# Reading the interface of a minibinder for a Kribbella DUF6036 protein

## The starting design

The starting design is a 71-residue helical minibinder set against a largely loop-built surface of a DUF6036 domain-containing protein from Kribbella.

Target sequence: MSHGTPGRVPVVLNKAEILDHLTELADELAGRSLSCRLVVVGGSYLALHDLRESTADVDSLTRLTKEVKSVVRQVGERHGLKASWLNDSAAMFSPAGLDLDNCEVVYEHSHLTVLCPPAQQIFLMKLLASRAPDHDDMIALWPRCGFVSAPAAVDAYYLAYPFEEHDPFLVDYVQQIAELAGG

Starting binder: GETEEEKLKKKIDELEDQMDDIYDKYIEKGEGDPENELIYQYMLYLLRKLRADPGNPKHMSILIAIIQAMQ

Backbone model:
């Protein structure tokens, strides 16, 4: 393989890289007289709060316009990232009761503001998704959420997602998360 | 040609785009009407079901009907 290009390797983003790419995105938006306010969630929340070392992408509850997606793709290409390194696929998981006034500003630029919901809402979105990486993420999040008990967290879950079918074993799973977080 | 799966995905994408207009009209520009917020949550629930099972005709029909009623 004397002249082969290395195969594509999935790229992960640490906190510093996320912030650097957000700055580049903000500068490109400014050059096009575009502005954007994002509510980011998922693994990027954990990376930005030093709860996880890296994430595969930056997930937004904010739907991205076609113009913003074009800028996102261009930034990604410069860094070997997929076109959707910042994406809005999480928007359909938005919890009831999301309130921008309760969100934390995690990045500020004249053309880009990035917010995160409180840790409780991040936990509840991961409980809804319940993929393999979400298990460890929920353990890391539990102490920040301030839920008084697993039953209280499950009550909050069904308030956030009122049409989800009730699972009689969900409280046992959340109790397991709480115990692992305390140990 | 497009497969049936590709056609269904495109339809779901179109419905999601129409939901953005409903969000802007009733949620972002609304005054926090609890009924509209609950209906929007139900549309999000249906969208998640359709993304997991695109061929579900019940969920598709209901989501289309809600979108048409709110447009």
């Amino acid at each position: 393989m004397s002249h082969g290009t290395p195969g594509r390797v999935p790229v992960v983003l640490n906190k510093a890289e996320i912030l650097d790419h957000l700055t580049e995105l903000a500068d490109e938006l400014a050059g096009r007289s575009l502005s954007c306010r994002l509510v980011v969630v998922g693994g990027s929340y954990l990376a930005l709060h030093d709860l996880r070392e890296s994430t595969a992408d930056v997930d937004s509850l904010t739907r991205l316009t076609k113009e913003v997606k074009s800028v996102v793709r261009q930034v990604g290409e410069r860094h070997g990232l997929k076109a959707s390194w910042l994406n809005d696929s999480a928007a359909m998981f938005s919890p009831a009761g999301l309130d921008l006034d309760n969100c934390e500003v995690v990045y500020e630029h004249s053309h880009l503001t990035v917010l995160c919901p409180p840790a409780q809402q991040i936990f509840l979105m991961k409980l809804l998704a319940s993929r393999a990486p979400d298990h460890d993420d929920m353990i890391a999040l539990w102490p920040r959420c301030g839920f008084v008990s697993a039953p209280a967290a499950v009550d909050a879950y069904y308030l956030a997602y009122p049409f989800e079918e009730h699972d009689p074993f969900l409280v046992d799973y959340v109790q397991q998360i709480a115990e692992l977080a305390g140990g | 040609g497009e497969t049936e799966e590709e056609k269904l995905k495109k339809k779901i994408d179109e419905l999601e785009d129409q939901m953005d207009d409903i969000y802007d009209k009733y949620i972002e520009k609304g005054e926090g009407d609890p009924e509209n917020e609950l209906i929007y949550q139900y549309m999000l629930y249906l969208l998640r079901k359709l993304r997991a099972d695109p061929g579900n005709p019940k969920h598709m029909s209901i989501l289309i009907a809600i979108i048409q009623a709110m447009q």

On the binder's first helix, Glu16, Asp17 and Asp20 form salt bridges with target Arg63. The second helix makes the remaining contacts: binder Leu38, Gln41, Tyr42 and Tyr45 gather around target Phe163, while binder Leu44, Leu47, Arg48 and Arg51 lie against target Met92.

All structures and outcomes here are computed from models of the interface, not measured. Each candidate is made from, and compared with, the best design so far, called the reference.

## L44V + R48K

Binder Leu44 rests against target Met92. Binder Arg48 hydrogen-bonds to the Met92 backbone, touches target Met92, Phe93 and Leu128, and forms a salt bridge with target Glu164. Should the binder carry L44V + R48K, its predicted affinity falls sharply. No reliable pose emerges. Both side chains get shorter, but the pair cannot tell us which change matters.

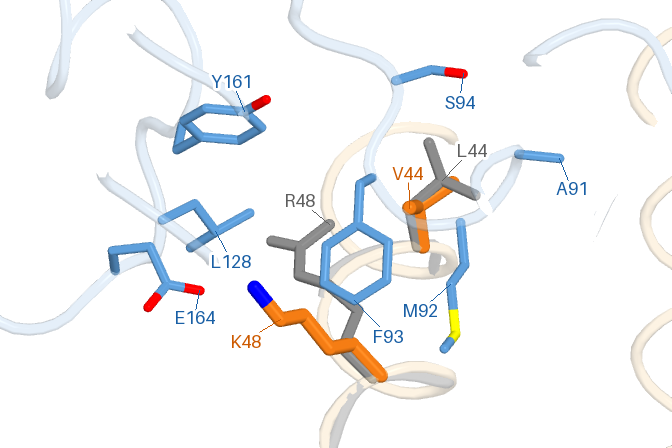
L44V + R48K laid onto the reference pose near target Met92, Phe93 and Glu164, with old side chains gray, new ones orange and target residues blue. Throughout, dashed lines are the polar contacts of just the one model drawn; a bond that most other predictions lack is treated as absent in the text.

## R48K

Now Arg48, which links target Met92 and Glu164, changes alone. R48K gives a much worse binder in the prediction, again without a dependable pose. Lysine keeps the positive charge, so charge seems insufficient. Arginine's flat guanidinium group can donate hydrogen bonds in several directions, which lysine probably cannot match here.

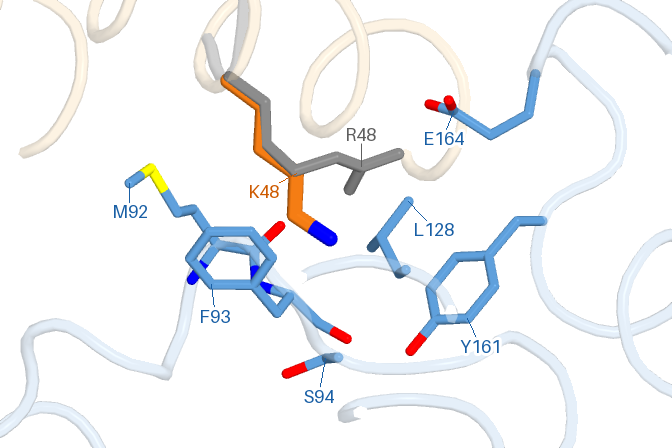
R48K laid onto the reference pose near target Met92, Phe93, Leu128 and Glu164.

## E16R

Binder Glu16 lies against target Arg63 and pairs with its charge. E16R is flagged as probably far looser than the reference. The model cannot place it with confidence, plausibly because the new arginine and Arg63 repel each other.

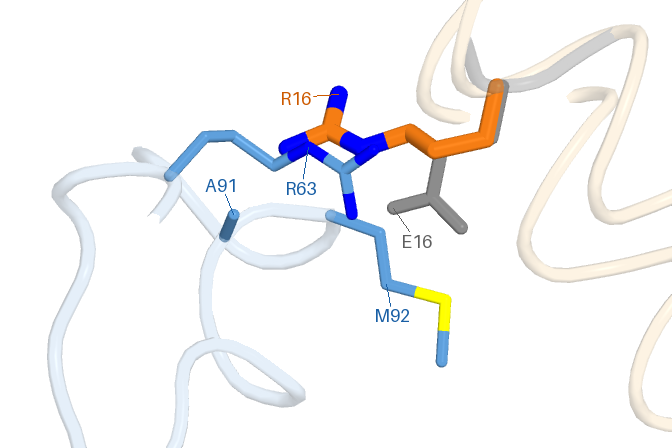
E16R laid onto the reference pose near target Arg63, Ala91 and Met92.

## E16Q

The same Glu16, salt-bridged to target Arg63, becomes a neutral amide of similar size. Predicted affinity after E16Q stands above that of the reference. Gln16 still touches Arg63, though the salt bridge is gone. Binder Asp17 and Asp20 already pair with that arginine, so removing a neighboring acid may ease charge crowding. E16Q is carried forward.

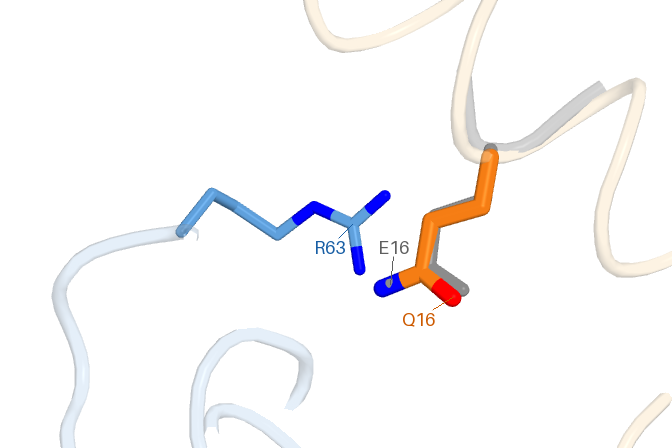
E16Q beside target Arg63.

## K10E + Y42E

Binder Lys10 has no steady contact with the target, while binder Tyr42 lies against target Phe163. The predicted affinity class for K10E + Y42E is severely compromised. No trustworthy pose results. Losing the aromatic ring is a likely cause, although the charge reversal at position 10 could contribute.

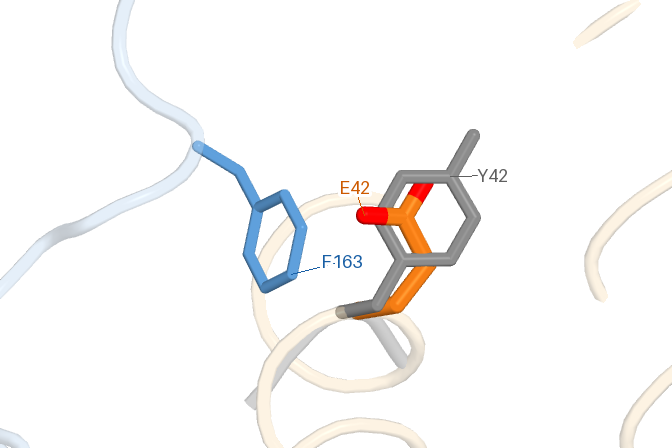
Y42E, from K10E + Y42E, laid onto the reference pose beside target Phe163.

## Y42E

Here only Tyr42, the neighbor of target Phe163, is replaced. It would seem that Y42E leaves predicted affinity far lower. The pose is again uncertain, so this change is damaging without K10E. A short, charged side chain is probably a poor partner for a phenyl ring.

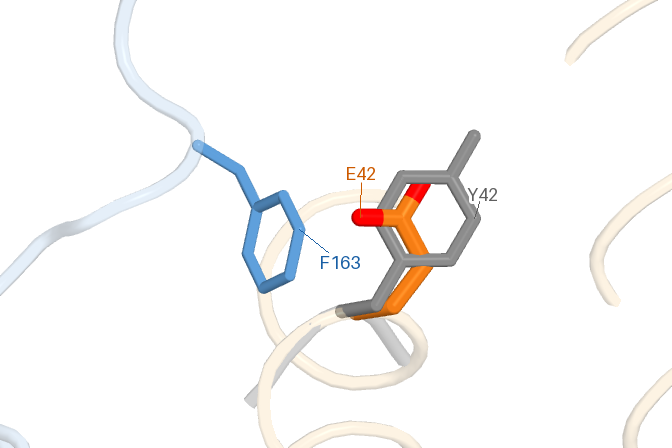
Y42E laid onto the reference pose beside target Phe163.

## R48W

Arg48 combines polar bonds to target Met92 and Glu164 with packing against target Phe93 and Leu128. Should the binder carry R48W, its affinity is expected to drop steeply. The model finds no convincing pose. Tryptophan offers a broad surface but cannot form the salt bridge, and its rigid rings may not fit.

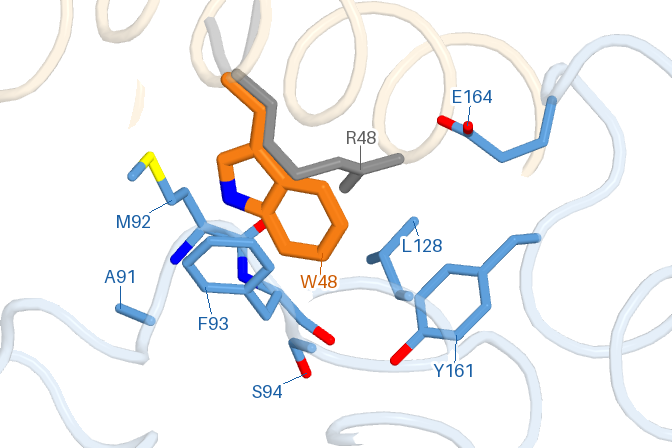
R48W laid onto the reference pose near target Met92, Phe93, Leu128 and Glu164.

## E28V

Binder Glu28, on the first helix, makes no lasting contact with the target. E28V brings essentially no change in predicted binding. Val28 makes no steady contact either, which probably explains the tolerance. The reference keeps Glu28.

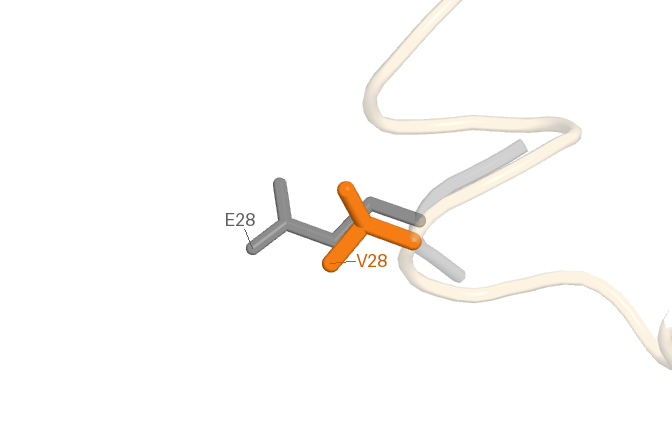
E28V, with no target residue close enough to be drawn.

## R51Q

Binder Arg51 leans on target Met92. R51Q is flagged as probably indistinguishable from the reference in predicted binding. Gln51 keeps the contact, suggesting that it depends on the side chain's carbon atoms more than on its charge. The change is not kept.

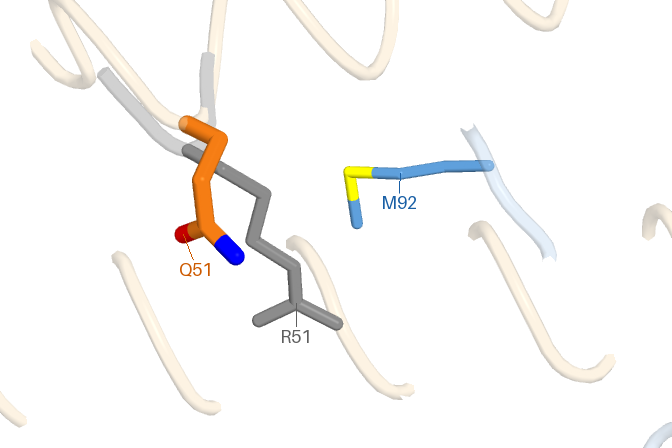
R51Q beside target Met92.

## D24E + N56D

Neither binder Asp24, on the first helix, nor binder Asn56, in a loop, steadily touches the target. Computed affinity after D24E + N56D stands above that of the reference. The new residues also stay clear of the target, so contacts do not explain the gain. Glutamate generally suits a helix better than aspartate, but neither change can be credited alone. Both are carried forward.

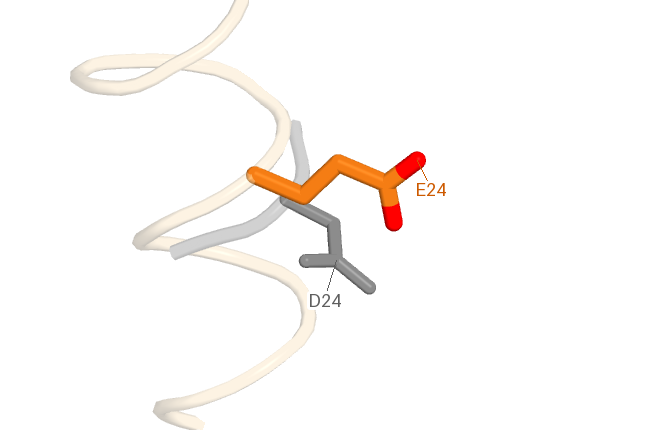
D24E, from D24E + N56D, with no target residue close enough to be drawn.

## A52K

Binder Ala52 sits on the second helix without steady target contact. The predicted affinity class for A52K is improved. Lys52 gains no steady contact, leaving the reason open; a longer-range attraction to the acidic stretch around target Glu164 is one possibility. A52K joins the reference.

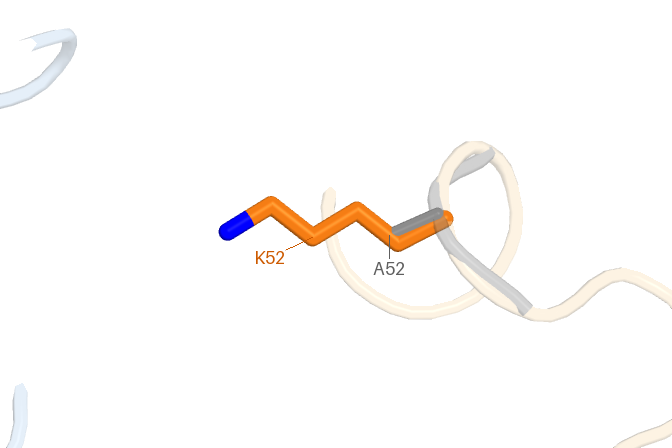
A52K, with no target residue close enough to be drawn.

## Y42E in the updated reference

Tyr42 still lies against target Phe163, now in a binder that also carries D24E, A52K and N56D. It would seem that Y42E leaves modelled affinity much lower here too. This time there is a pose, in which Glu42 touches Phe163. Touching is evidently not enough: the aromatic surface probably matters.

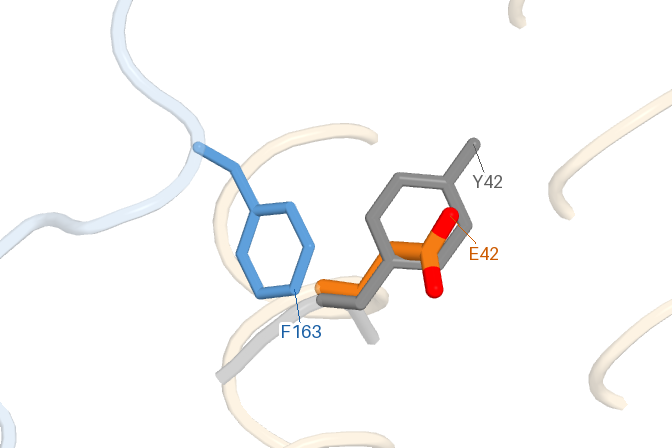
Y42E beside target Phe163.

## R48W in the updated reference

Arg48 likewise retains its contacts with target Met92, Phe93, Leu128 and Glu164. Should this binder carry R48W, its predicted affinity falls a long way. Once more no reliable pose appears, suggesting that gains elsewhere cannot replace arginine's interactions.

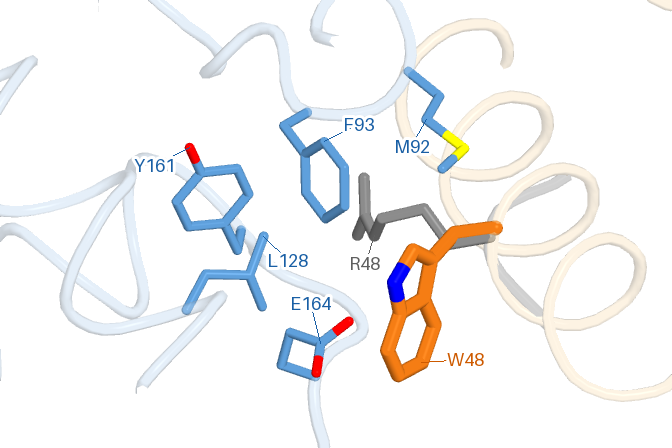
R48W laid onto the reference pose near target Met92, Phe93, Leu128 and Glu164.

## I12L

Binder Ile12, on the first helix, has no steady target contact. I12L gives a worse binder by prediction, and is dropped. Leu12 has no such contact either, so the interface offers no explanation. The different branching may disturb packing within the binder.

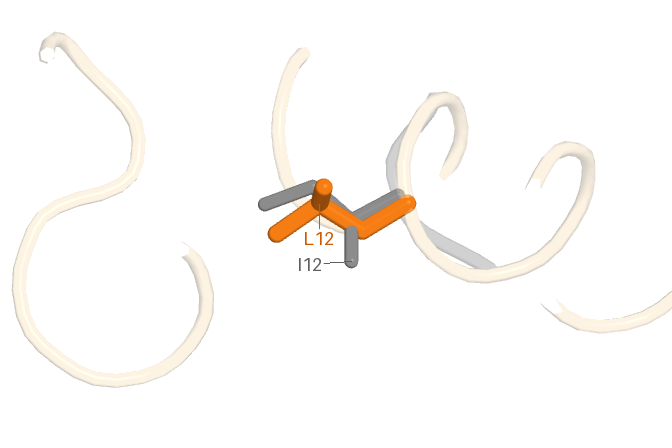
I12L, with no target residue close enough to be drawn.

## Y42K

Tyr42, against target Phe163, now gives way to a positive side chain. Y42K is flagged as probably looser than the reference. Lys42 still reaches Phe163, and the predicted loss is clear but smaller than with glutamate. Lysine's longer carbon chain may partly substitute for the ring, and its charge may better suit the nearby target Glu164.

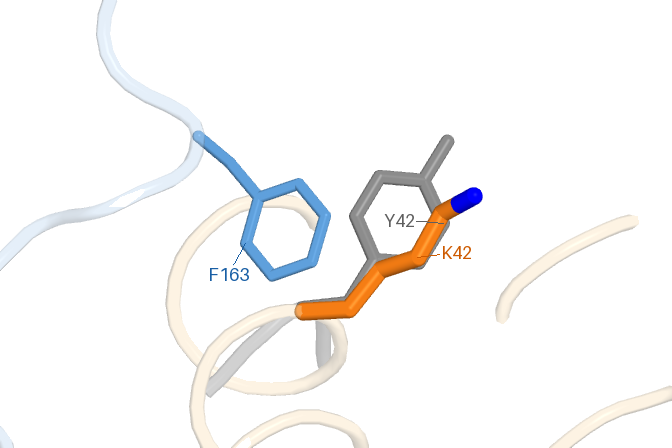
Y42K beside target Phe163.

## Y45F + R51Y

In the reference, binder Tyr45 touches target Phe163 and Glu164 and hydrogen-bonds to target Glu165, while binder Arg51 touches target Met92. Predicted affinity after Y45F + R51Y stands above that of the reference. Phe45 keeps the packing but loses the hydrogen bond, which therefore seems dispensable. Tyr51 stays against Met92, and aromatic rings often pair well with methionine. Either change could be responsible, and both are carried forward.

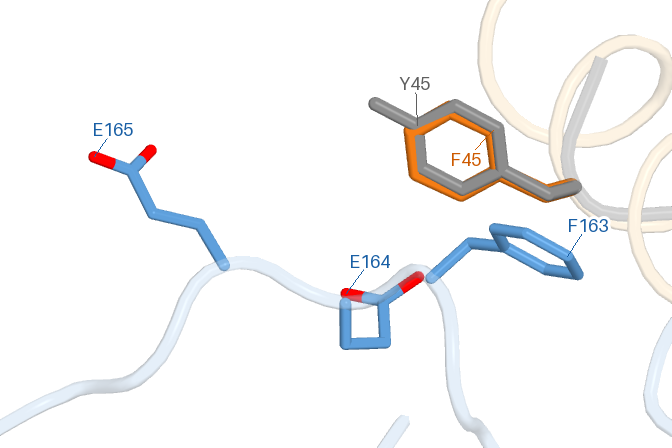
Y45F, from Y45F + R51Y, near target Phe163, Glu164 and Glu165.

## L44R

Binder Leu44 rests against target Met92. The predicted affinity class for L44R is essentially unaltered. Arg44 touches both Met92 and target Ser94, its long carbon chain probably standing in for leucine. Elsewhere, binder Gln41 gains a hydrogen bond to the backbone of target Ala160, while binder Leu38 loses contact with target Pro162. These shifts may offset one another, and the reference keeps Leu44.

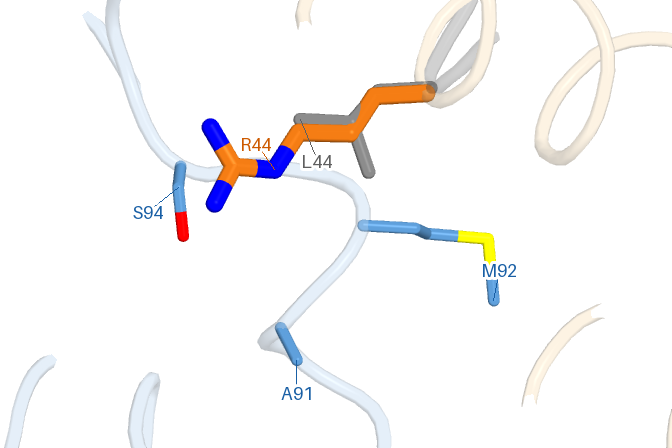
L44R near target Ala91, Met92 and Ser94.

## L44E + R48Q

Leu44 and Arg48 both meet target Met92, with Arg48 also reaching target Phe93, Leu128 and Glu164. It would seem that L44E + R48Q leaves predicted affinity far lower. No dependable pose is found. Glutamine cannot form the salt bridge, and glutamate puts a charge beside methionine. The earlier results make the loss of Arg48 a likely cause, but this pair does not isolate it.

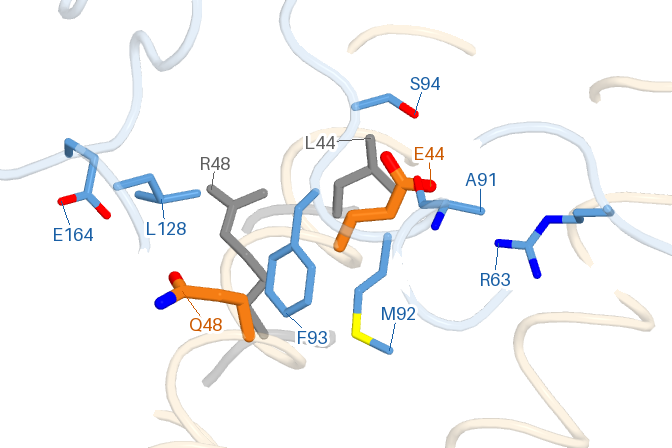
L44E + R48Q near target Met92, Phe93, Leu128 and Glu164.

## The final design

The best design overall carries E16Q + D24E + Y45F + R51Y + A52K + N56D. It has a confidently modelled interface and is predicted to bind far better than the starting design.

Final binder: GETEEEKLKKKIDELQDQMDDIYEKYIEKGEGDPENELIYQYMLFLLRKLYKDPGDPKHMSILIAIIQAMQ

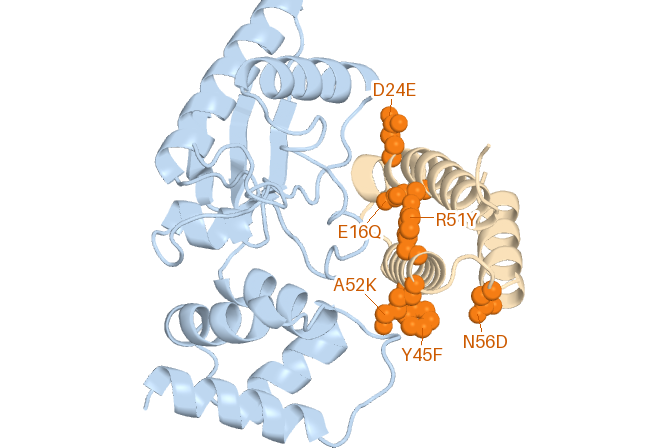
The whole final complex, with the target pale blue, the binder pale orange and side chains that differ from the start as orange spheres.

## What this target wants from a binder

The predictions favor arginine at binder position 48, linking the backbone of target Met92 to target Glu164 while packing against Phe93 and Leu128. Every candidate that replaces it fares far worse, even with lysine.

Around target Phe163, they favor aromatic rings: tyrosine at binder position 42 and phenylalanine or tyrosine at 45. Binder Leu38 and Gln41 complete this patch, with Gln41 also hydrogen-bonding to the backbone of target Ser94, though neither is varied here.

Around target Met92, side chains with enough carbon surface seem to serve. Binder position 44 accepts leucine or arginine, and 51 accepts arginine, glutamine or tyrosine, the last appearing in the best design together with Phe45. Binder Leu47 adds to this packing.

At target Arg63, the predictions favor neutral glutamine at binder position 16, alongside the salt bridges from Asp17 and Asp20. Away from the interface, they favor keeping Ile12 and adding Lys52 and the Glu24 and Asp56 pair, for reasons the contacts do not reveal. Above all, they argue against replacing Arg48, putting a charge at position 42 (especially a negative one), or facing target Arg63 with an arginine at position 16.